The target is a bacterial DNA-binding protein of the MmcQ/YjbR family. The site spans several strands, a short helical turn and neighbouring loops, mixing aromatic and charged side chains. The binder is an antibody Fv.

Target sequence: MGYPWLDEYCTAKRGAVRDYKVEWDAVRYLLCDKMFAMRGTEKTGRAIITLKLLPEEGEFLRRQYADIIPGYYMNKQHWNSVYLDGAVPEDVLRGMVDKSYELLLASLTKQQRAQVTGE

Starting design: VH: EVQLLESGGGVVQPGGSLRLSCAASGFTVSSYVMNWVRQAPGRGLEWVSAISSGSGNTYYADSVKGRFTISRDNSKNTLYLQMNSLRAEDTAVYYCAKKGRGIGSENSDSALDYWGQGTLVTVSS VL: DIVMTQSPLSLPVTPGEPASISCRSSQSLKDEDVDDALDWYLQKPGQSPQLLIYLASHRYSGVPDRFSGSGSGTDFTLKISRVEAEDVGVYYCMQSFKLPFTFGQGTRLEIK

Modelled complex:
């Protein structure tokens, strides 16, 4: 795996909770019981991390990098999977994690967001 | 071709033990969540146990917890179910089943996609 | 545990006619943006179960297109647009949302 920092980076996000969900055979990174990242294995056996982006951002990155593919499509235009044995630059992947976390944080209620940020 | 073949069923008295085997081919058992599901004669399906990919965490239905142990031998590509302290209500056909993977990718098929033919366990005094 | 309830439990059909089987869960099977974790299996006489539909609406590879799944949350339906003799057996829904995985009671489809 070419991103040994990834698990720690996701887990270190403020308010993040890491759990293993056997039903999906995946590690999840949650904020207020909602997922901002999921790390698992796709059908052909390659490791992936799945991250939420704005649809246009996801489409742009998928055009730039062959190792970024759409996540599951049914009502999920925002999810993108990154092959962890591939060539996506570390700074690009860090940015995707950050954006996925920020989207989730922005989607929280004011009360939830205040609890996470300490406000 | 994915195949699963259960064996080790038989007749045993209450309190007895059996070990079921599930020989797999066409895939690596340690790469998937593997399951045991049972079906009492003339009855519906009941999930019994699972073992996770990789690290091999184990999970059990409350009805078998503490009595059954799921395991695998990666060198033989084989799943096992050790059944101890057997009871009459454990009488069933036992199936091993492979769970698909890939939730979060466009190629997800996360259900029990391959089942063995089953092996009958009869617990009778 | 999540209770899965199927109806009807017995479904006699005339060949060539449609069939519909309902499955209801005791709690929602939707998690995040992932499709509902509801699967359908067919157990033909004398055989082990075989997967038909996963994640509520996705037809498994090799399953004829006369089979379709729909629904979300707690209400799910399996439809067969035109029943054939080879469709005889017991249909089970299963939730794969949370351990322990649980099945409906089964719907026995028979040719009348």
């Amino acid at each position: 795996m070419g991103y040994p920092w990834l698990d720690e980076y996701c887990t270190a996000k403020r308010g993040a909770v890491r759990d293993y969900k056997v039903e999906w055979d995946a590690v999840r990174y949650l904020l207020c019981d909602k997922m901002f990242a999921m790390r698992g294995t796709e059908k052909t056996g390659r490791a992936i991390i799945t991250l939420k982006l704005l649809p246009e951002e996801g489409e742009f990155l998928r055009r730039q990098y062959a190792d970024i593919i759409p996540g599951y499509y049914m009502n999920k235009q925002h999810w993108n999977s990154v092959y962890l044995d591939g060539a996506v630059p570390e700074d690009v992947l860090r940015g995707m994690v950050d954006k996925s976390y920020e989207l989730l944080l922005a989607s929280l209620t004011k009360q939830q967001r205040a609890q996470v940020t300490g406000e | 071709e994915v195949q699963l073949l259960e064996s080790g069923g038989g007749v045993v008295q209450p309190g007895g033990s059996l070990r079921l085997s599930c020989a797999a081919s066409g895939f690596t058992v340690s790469s998937y969540v593997m399951n045991w599901v049972r079906q009492a004669p003339g009855r519906g399906l009941e999930w019994v146990s699972a073992i996770s990919s990789g690290s091999g965490n184990t999970y059990y239905a409350d009805s078998v917890k503490g009595r059954f142990t799921i395991s695998r031998d990666n060198s033989k590509n084989t799943l096992y179910l050790q059944m101890n302290s057997l009871r009459a209500e454990d009488t069933a056909v036992y199936y091993c089943a492979k769970k698909g993977r890939g939730i979060g990718s466009e190629n997800s098929d996360s259900a029990l996609d391959y089942w063995g033919q089953g092996t009958l366990v009869t617990v009778s005094s | 545990d999540i209770v899965m309830t199927q109806s009807p439990l017995s479904l006699p059909v005339t060949p060539g006619e449609p069939a519909s089987i309902s499955c209801r869960s005791s709690q929602s099977l939707k998690d995040e943006d992932v499709d509902d974790a509801l699967d359908w299996y067919l157990q033909k006489p004398g055989q082990s179960p075989q997967l038909l539909i996963y994640l509520a609406s996705h037809r498994y590879s090799g399953v004829p297109d006369r089979f379709s799944g729909s629904g979300s949350g707690t209400d799910f339906t399996l439809k067969i647009s035109r029943v054939e003799a080879e469709d005889v057996g017991v249909y089970y829904c299963m939730q794969s949302f949370k351990l322990p995985f649980t099945f409906g009671q089964g719907t026995r489809l028979e040719i009348k």

All structures and effects described here come from computation, and none has been measured. Numbering is sequential along each chain; binder residues are marked VH or VL, and unmarked residues belong to the target.

The first design has histidine in place of VH Ser31, glutamate in place of VH Gly102 and glutamate in place of VL Asp33. Predicted binding is weaker than for the starting design, which remains the current lead. The histidine reaches Gly45, but VH Glu102 trades a backbone hydrogen bond with Thr41 for side-chain packing, and VL Glu33 keeps Trp79 while losing the salt bridge to Lys52. Either loss could contribute.

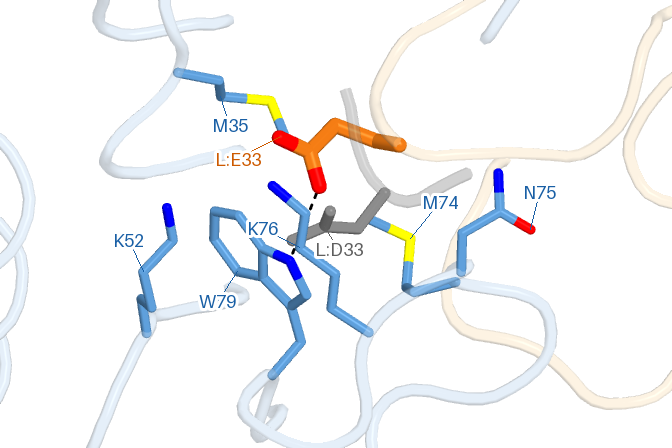
Glutamate in place of VL Asp33 near Lys52, Asn75 and Trp79, with the old side chain gray, the new one orange and target residues blue. Each close-up shows one of several predicted models, with close polar atoms joined by dashes; the discussion ignores those that don't recur across predictions.

With serine in place of VL Phe101, predicted affinity decreases. The phenyl ring lies against Glu23, whereas serine makes no lasting contact, probably because it is too short to cover that surface.

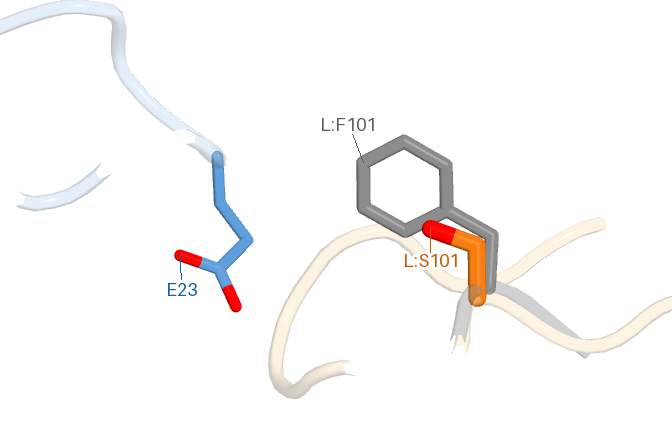
Serine in place of VL Phe101, beside Glu23.

Next come proline in place of VH Glu106, serine in place of VL Ala37 and leucine in place of VL Phe97. Predicted affinity increases, and this design becomes the current lead. Where glutamate only grazed Pro70 and Tyr72, proline rests against Ile69 and Tyr72, offering nonpolar surface and perhaps stiffening CDR-H3. The serine brushes Trp24, and the leucine's backbone hydrogen-bonds to Lys21. This design alone cannot apportion the credit.

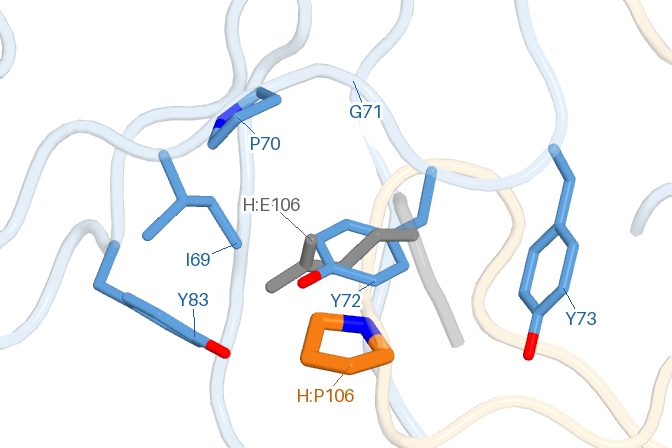
Proline in place of VH Glu106, with Ile69, Pro70 and Tyr72.

Arginine in place of VH Ser31, phenylalanine in place of VH Tyr59 and methionine in place of VL Leu97 make predicted binding much weaker. Each keeps its predecessor's contacts, with Asp25, Val22 and Lys21 respectively. Elsewhere, VL Asp31 switches its salt bridge from Arg28 to Lys21, but the contacts do not explain so large a drop.

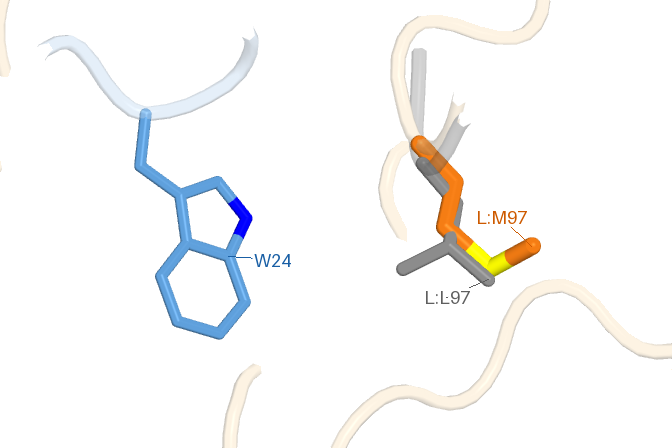
Methionine in place of VL Leu97, shown with Trp24.

Glutamate in place of VL Asp35 gives stronger predicted binding and is carried into the current lead. Both residues lie against Tyr73 and share a backbone hydrogen bond with it. The extra methylene may fit the ring better, though no new contact accounts for the gain.

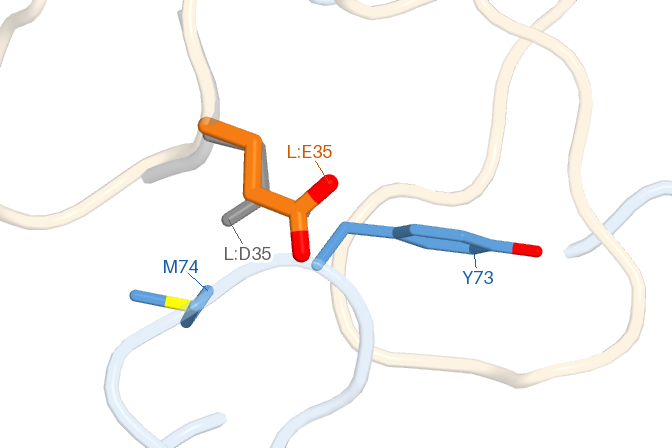
Glutamate in place of VL Asp35, next to Tyr73 and Met74.

With proline in place of VH Gly104, predicted affinity falls sharply. Glycine's backbone hydrogen-bonds to Tyr72 and Ser81, while proline merely skims Tyr73. Proline lacks an amide hydrogen and restricts the backbone, which probably reshapes the loop: neighbouring VH Ile103 also leaves Trp24 and Met74.

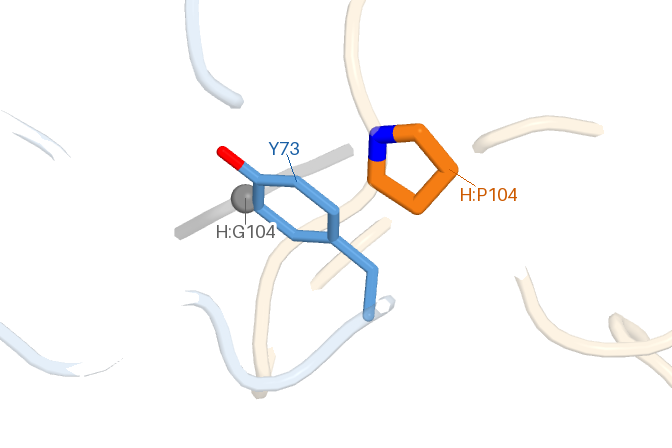
Proline in place of VH Gly104 near Tyr73, with the old binder laid onto the new pose.

Phenylalanine in place of VL Leu97 restores the original residue and leaves predicted affinity about the same, so the current lead keeps leucine. The backbone hydrogen bond to Lys21 gives way to glancing contact with Lys21 and Glu23. That bond seems dispensable, suggesting that the earlier gain owes more to VH Pro106 or VL Ser37.

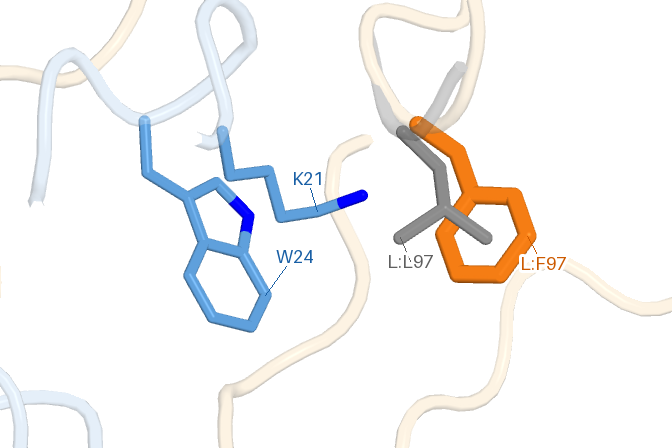
Phenylalanine in place of VL Leu97, with Lys21 and Trp24.

Another design combines glutamate in place of VH Ser31, lysine in place of VH Ser105 and aspartate in place of VH Pro106. Predicted binding is far weaker. The glutamate stays marginal at Asp25, the lysine gives up serine's contact with Glu42, and the aspartate loses proline's close fit to Tyr72. Adjacent charged replacements may unsettle CDR-H3, which also loses backbone hydrogen bonds to Glu42 and Tyr72.

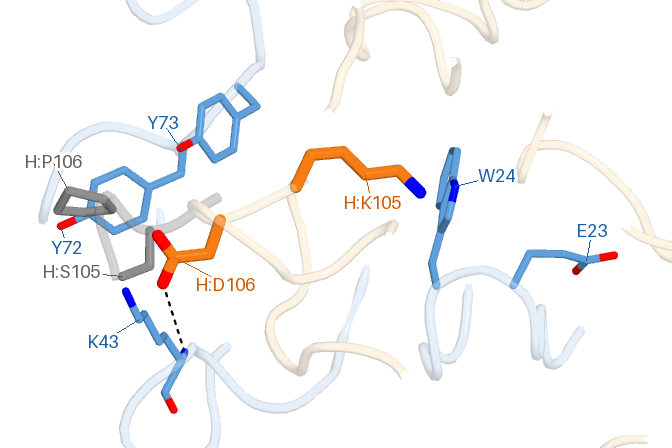
Lysine in place of VH Ser105 and aspartate in place of VH Pro106 near Lys43, Tyr72 and Tyr73, with the old binder laid onto the new pose.

Glycine in place of VL Tyr54 has little effect on predicted binding and is not kept. This framework tyrosine touches Tyr73 and hydrogen-bonds to it; glycine does neither. Other residues around Tyr73 may be sufficient to hold it.

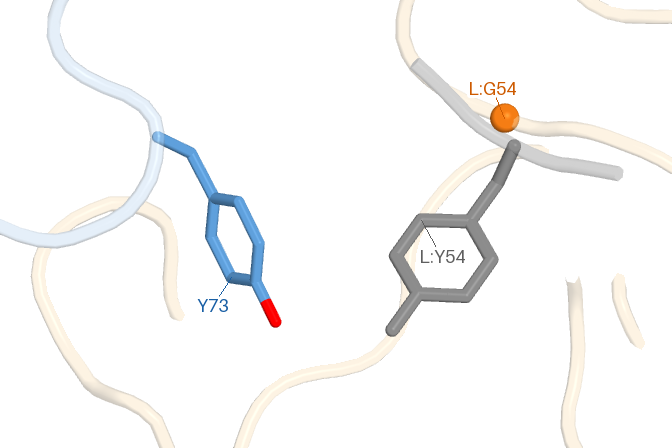
Glycine in place of VL Tyr54, beside Tyr73.

Threonine in place of VH Lys99, leucine in place of VH Pro106 and glutamate in place of VH Asp109 together decrease predicted affinity greatly. Threonine loses lysine's hydrogen bond to the Glu23 backbone, and leucine only brushes Tyr72 and Tyr73. Glutamate preserves the Lys43 salt bridge, making the other replacements the likelier causes.

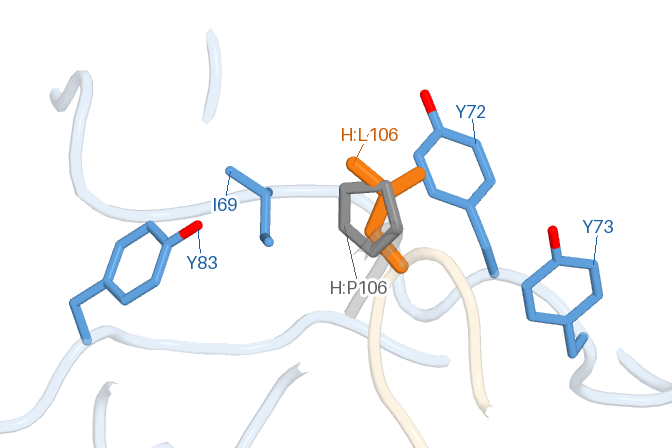
Leucine in place of VH Pro106, with Ile69, Tyr72 and Tyr73.

With alanine in place of VH Ser53, leucine in place of VH Arg101 and serine in place of VH Asn107, predicted binding is much weaker. Alanine cannot supply serine's hydrogen bond to Asp25. Leucine touches Lys43 but forfeits arginine's bonds to the Thr41 and Glu42 backbone, and the new serine abandons asparagine's hold on Glu42, Lys43 and Thr44. The lost polar contacts probably matter, though their shares are unknown.

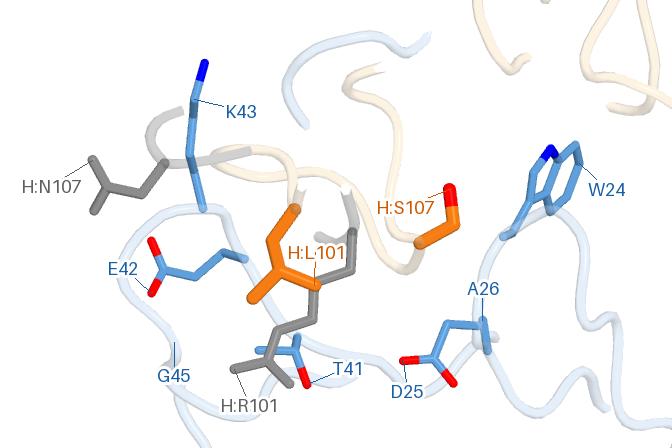
Leucine in place of VH Arg101 and serine in place of VH Asn107, near Thr41, Glu42 and Lys43.

Tyrosine in place of VL Phe101 leaves predicted affinity essentially unchanged, and the current lead stands. Either ring covers Glu23. Taken with the serine result, this suggests that the ring matters and the hydroxyl adds little.

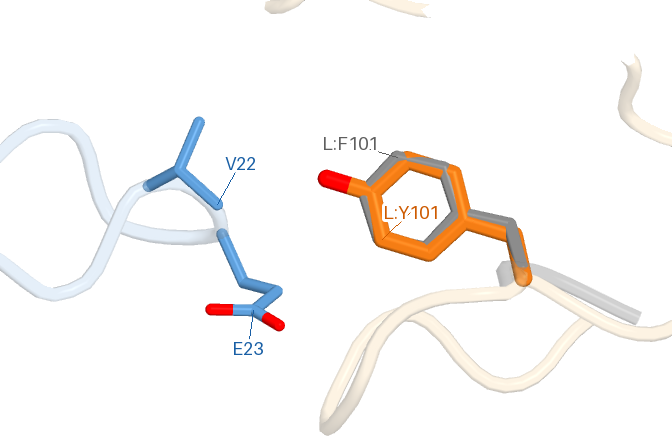
Tyrosine in place of VL Phe101, with Val22 and Glu23.

Threonine in place of VL Leu55 weakens predicted binding. Leucine sits against Tyr73, which the shorter, more polar threonine hardly reaches. Nonpolar contact from this position appears more valuable than that from neighbouring VL Tyr54.

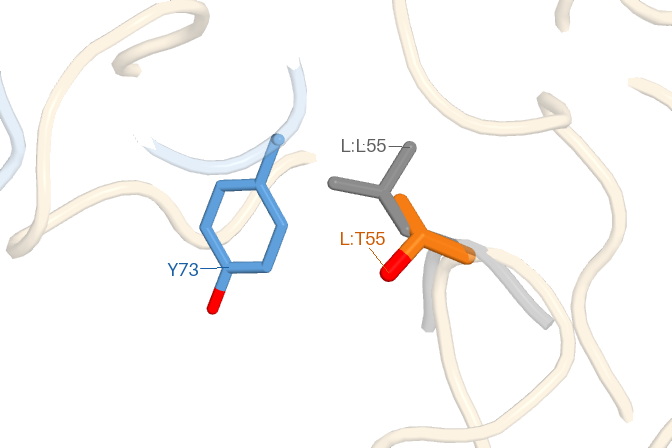
Threonine in place of VL Leu55, beside Tyr73.

The next design carries glutamine in place of VH Asp109, leucine in place of VL Glu32 and tryptophan in place of VL Glu35. Predicted affinity decreases steeply. Neutral glutamine loses the Lys43 salt bridge, leucine loses Lys34 and the hydrogen bond to the Met35 backbone, and tryptophan reaches Trp24 but drops the backbone bond with Tyr73. The added hydrophobic bulk apparently cannot offset these combined losses.

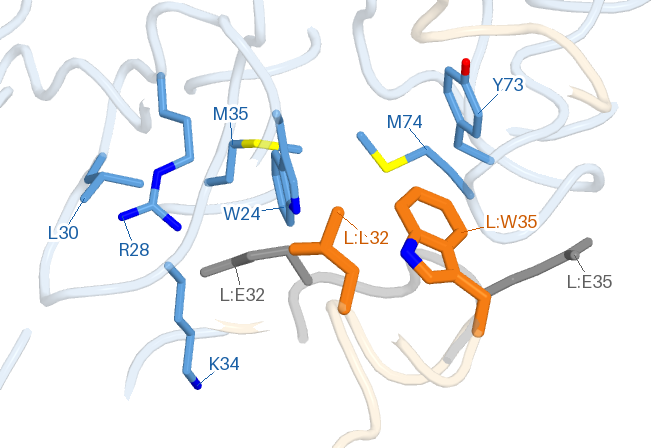
Leucine in place of VL Glu32 and tryptophan in place of VL Glu35, with Trp24, Lys34, Met35 and Tyr73.

Phenylalanine in place of VH Tyr32 makes predicted binding far weaker. The tyrosine only grazes Asp25 and Lys43, so losing those contacts hardly explains the effect. Its hydroxyl may help position CDR-H3, since VH Asn107 also lets go of Glu42 and Lys43.

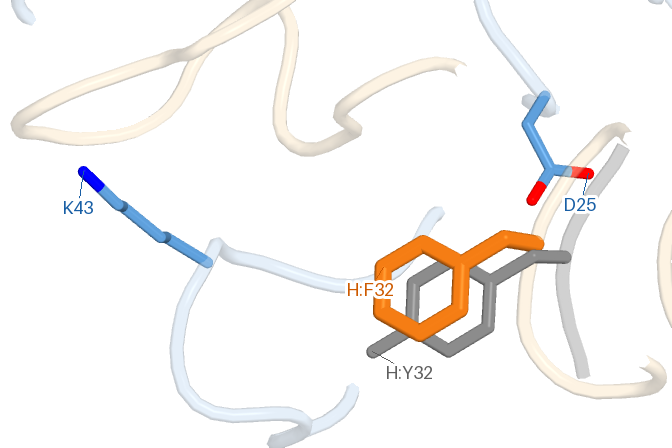
Phenylalanine in place of VH Tyr32, with Asp25 and Lys43.

Arginine in place of VL Leu99 brings a large decrease in predicted affinity. The backbone hydrogen bond to Glu23 survives, but leucine's packing against Val22 and Glu23 disappears. Despite the nearby acid, arginine forms no salt bridge, so this spot seems to prefer a nonpolar side chain.

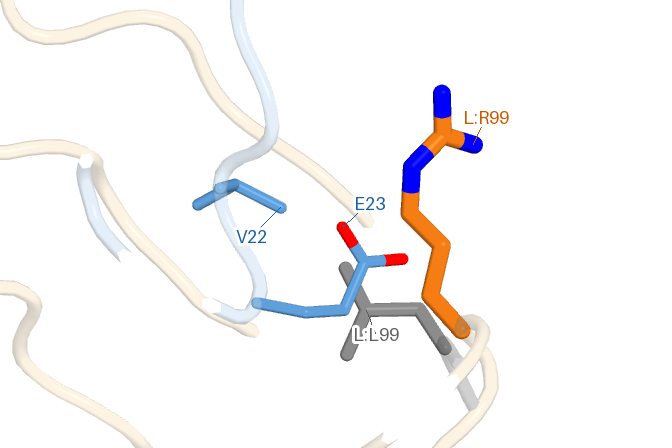
Arginine in place of VL Leu99, next to Val22 and Glu23.

With threonine in place of VH Ile103, predicted binding is much weaker. Isoleucine nestles among Trp24, Met38 and Met74, while threonine makes only faint contact with Trp24 and Met38. A smaller, polar side chain probably underfills this hydrophobic patch, and VH Asn107 loses its contacts too.

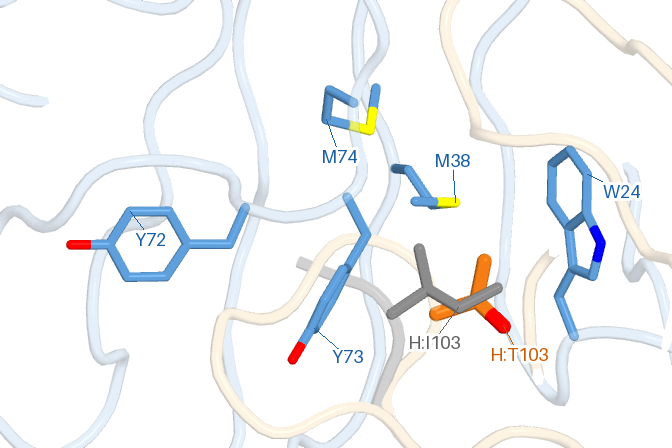
Threonine in place of VH Ile103, among Trp24, Met38 and Met74.

The best design overall has proline in place of VH Glu106, glutamate in place of VL Asp35, serine in place of VL Ala37 and leucine in place of VL Phe97. Its predicted binding is far stronger than the starting design's, and its interface is modelled with confidence.

Final design: VH: EVQLLESGGGVVQPGGSLRLSCAASGFTVSSYVMNWVRQAPGRGLEWVSAISSGSGNTYYADSVKGRFTISRDNSKNTLYLQMNSLRAEDTAVYYCAKKGRGIGSPNSDSALDYWGQGTLVTVSS VL: DIVMTQSPLSLPVTPGEPASISCRSSQSLKDEDVEDSLDWYLQKPGQSPQLLIYLASHRYSGVPDRFSGSGSGTDFTLKISRVEAEDVGVYYCMQSLKLPFTFGQGTRLEIK

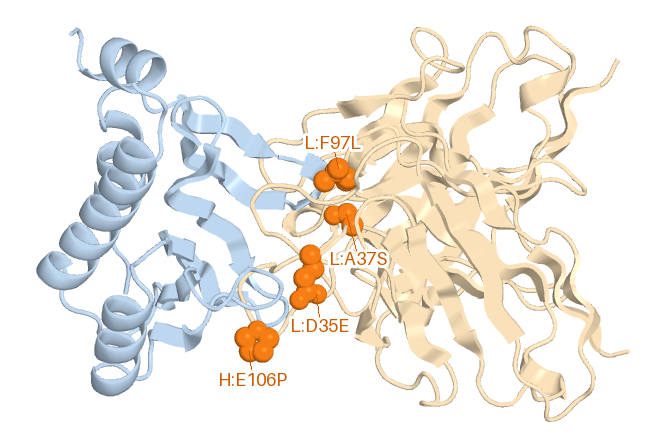
The whole final complex, with the target pale blue, the binder pale orange and side chains that differ from the start as orange spheres.

For this target, the predictions favor nonpolar side chains at VH Ile103 against Trp24, Met38 and Met74, at VL Leu99 against Val22 and Glu23, and at VL Leu55 against Tyr73. They also favor an aromatic ring at VL position 101, glutamate at VL position 35, glycine at VH position 104 for its backbone bonds, and tyrosine with its hydroxyl at VH position 32. Support is less direct for VH Pro106 against Tyr72 and for the polar contacts of VH Ser53, VH Lys99, VH Arg101, VH Asn107, VH Asp109 and VL Glu32, all changed only in combination. VL positions 54 and 97 appear more tolerant. The predictions argue against small or polar replacements at the key nonpolar contacts, proline at VH position 104, and changes that pull CDR-H3 away from Tyr72 or the stretch from Thr41 to Thr44.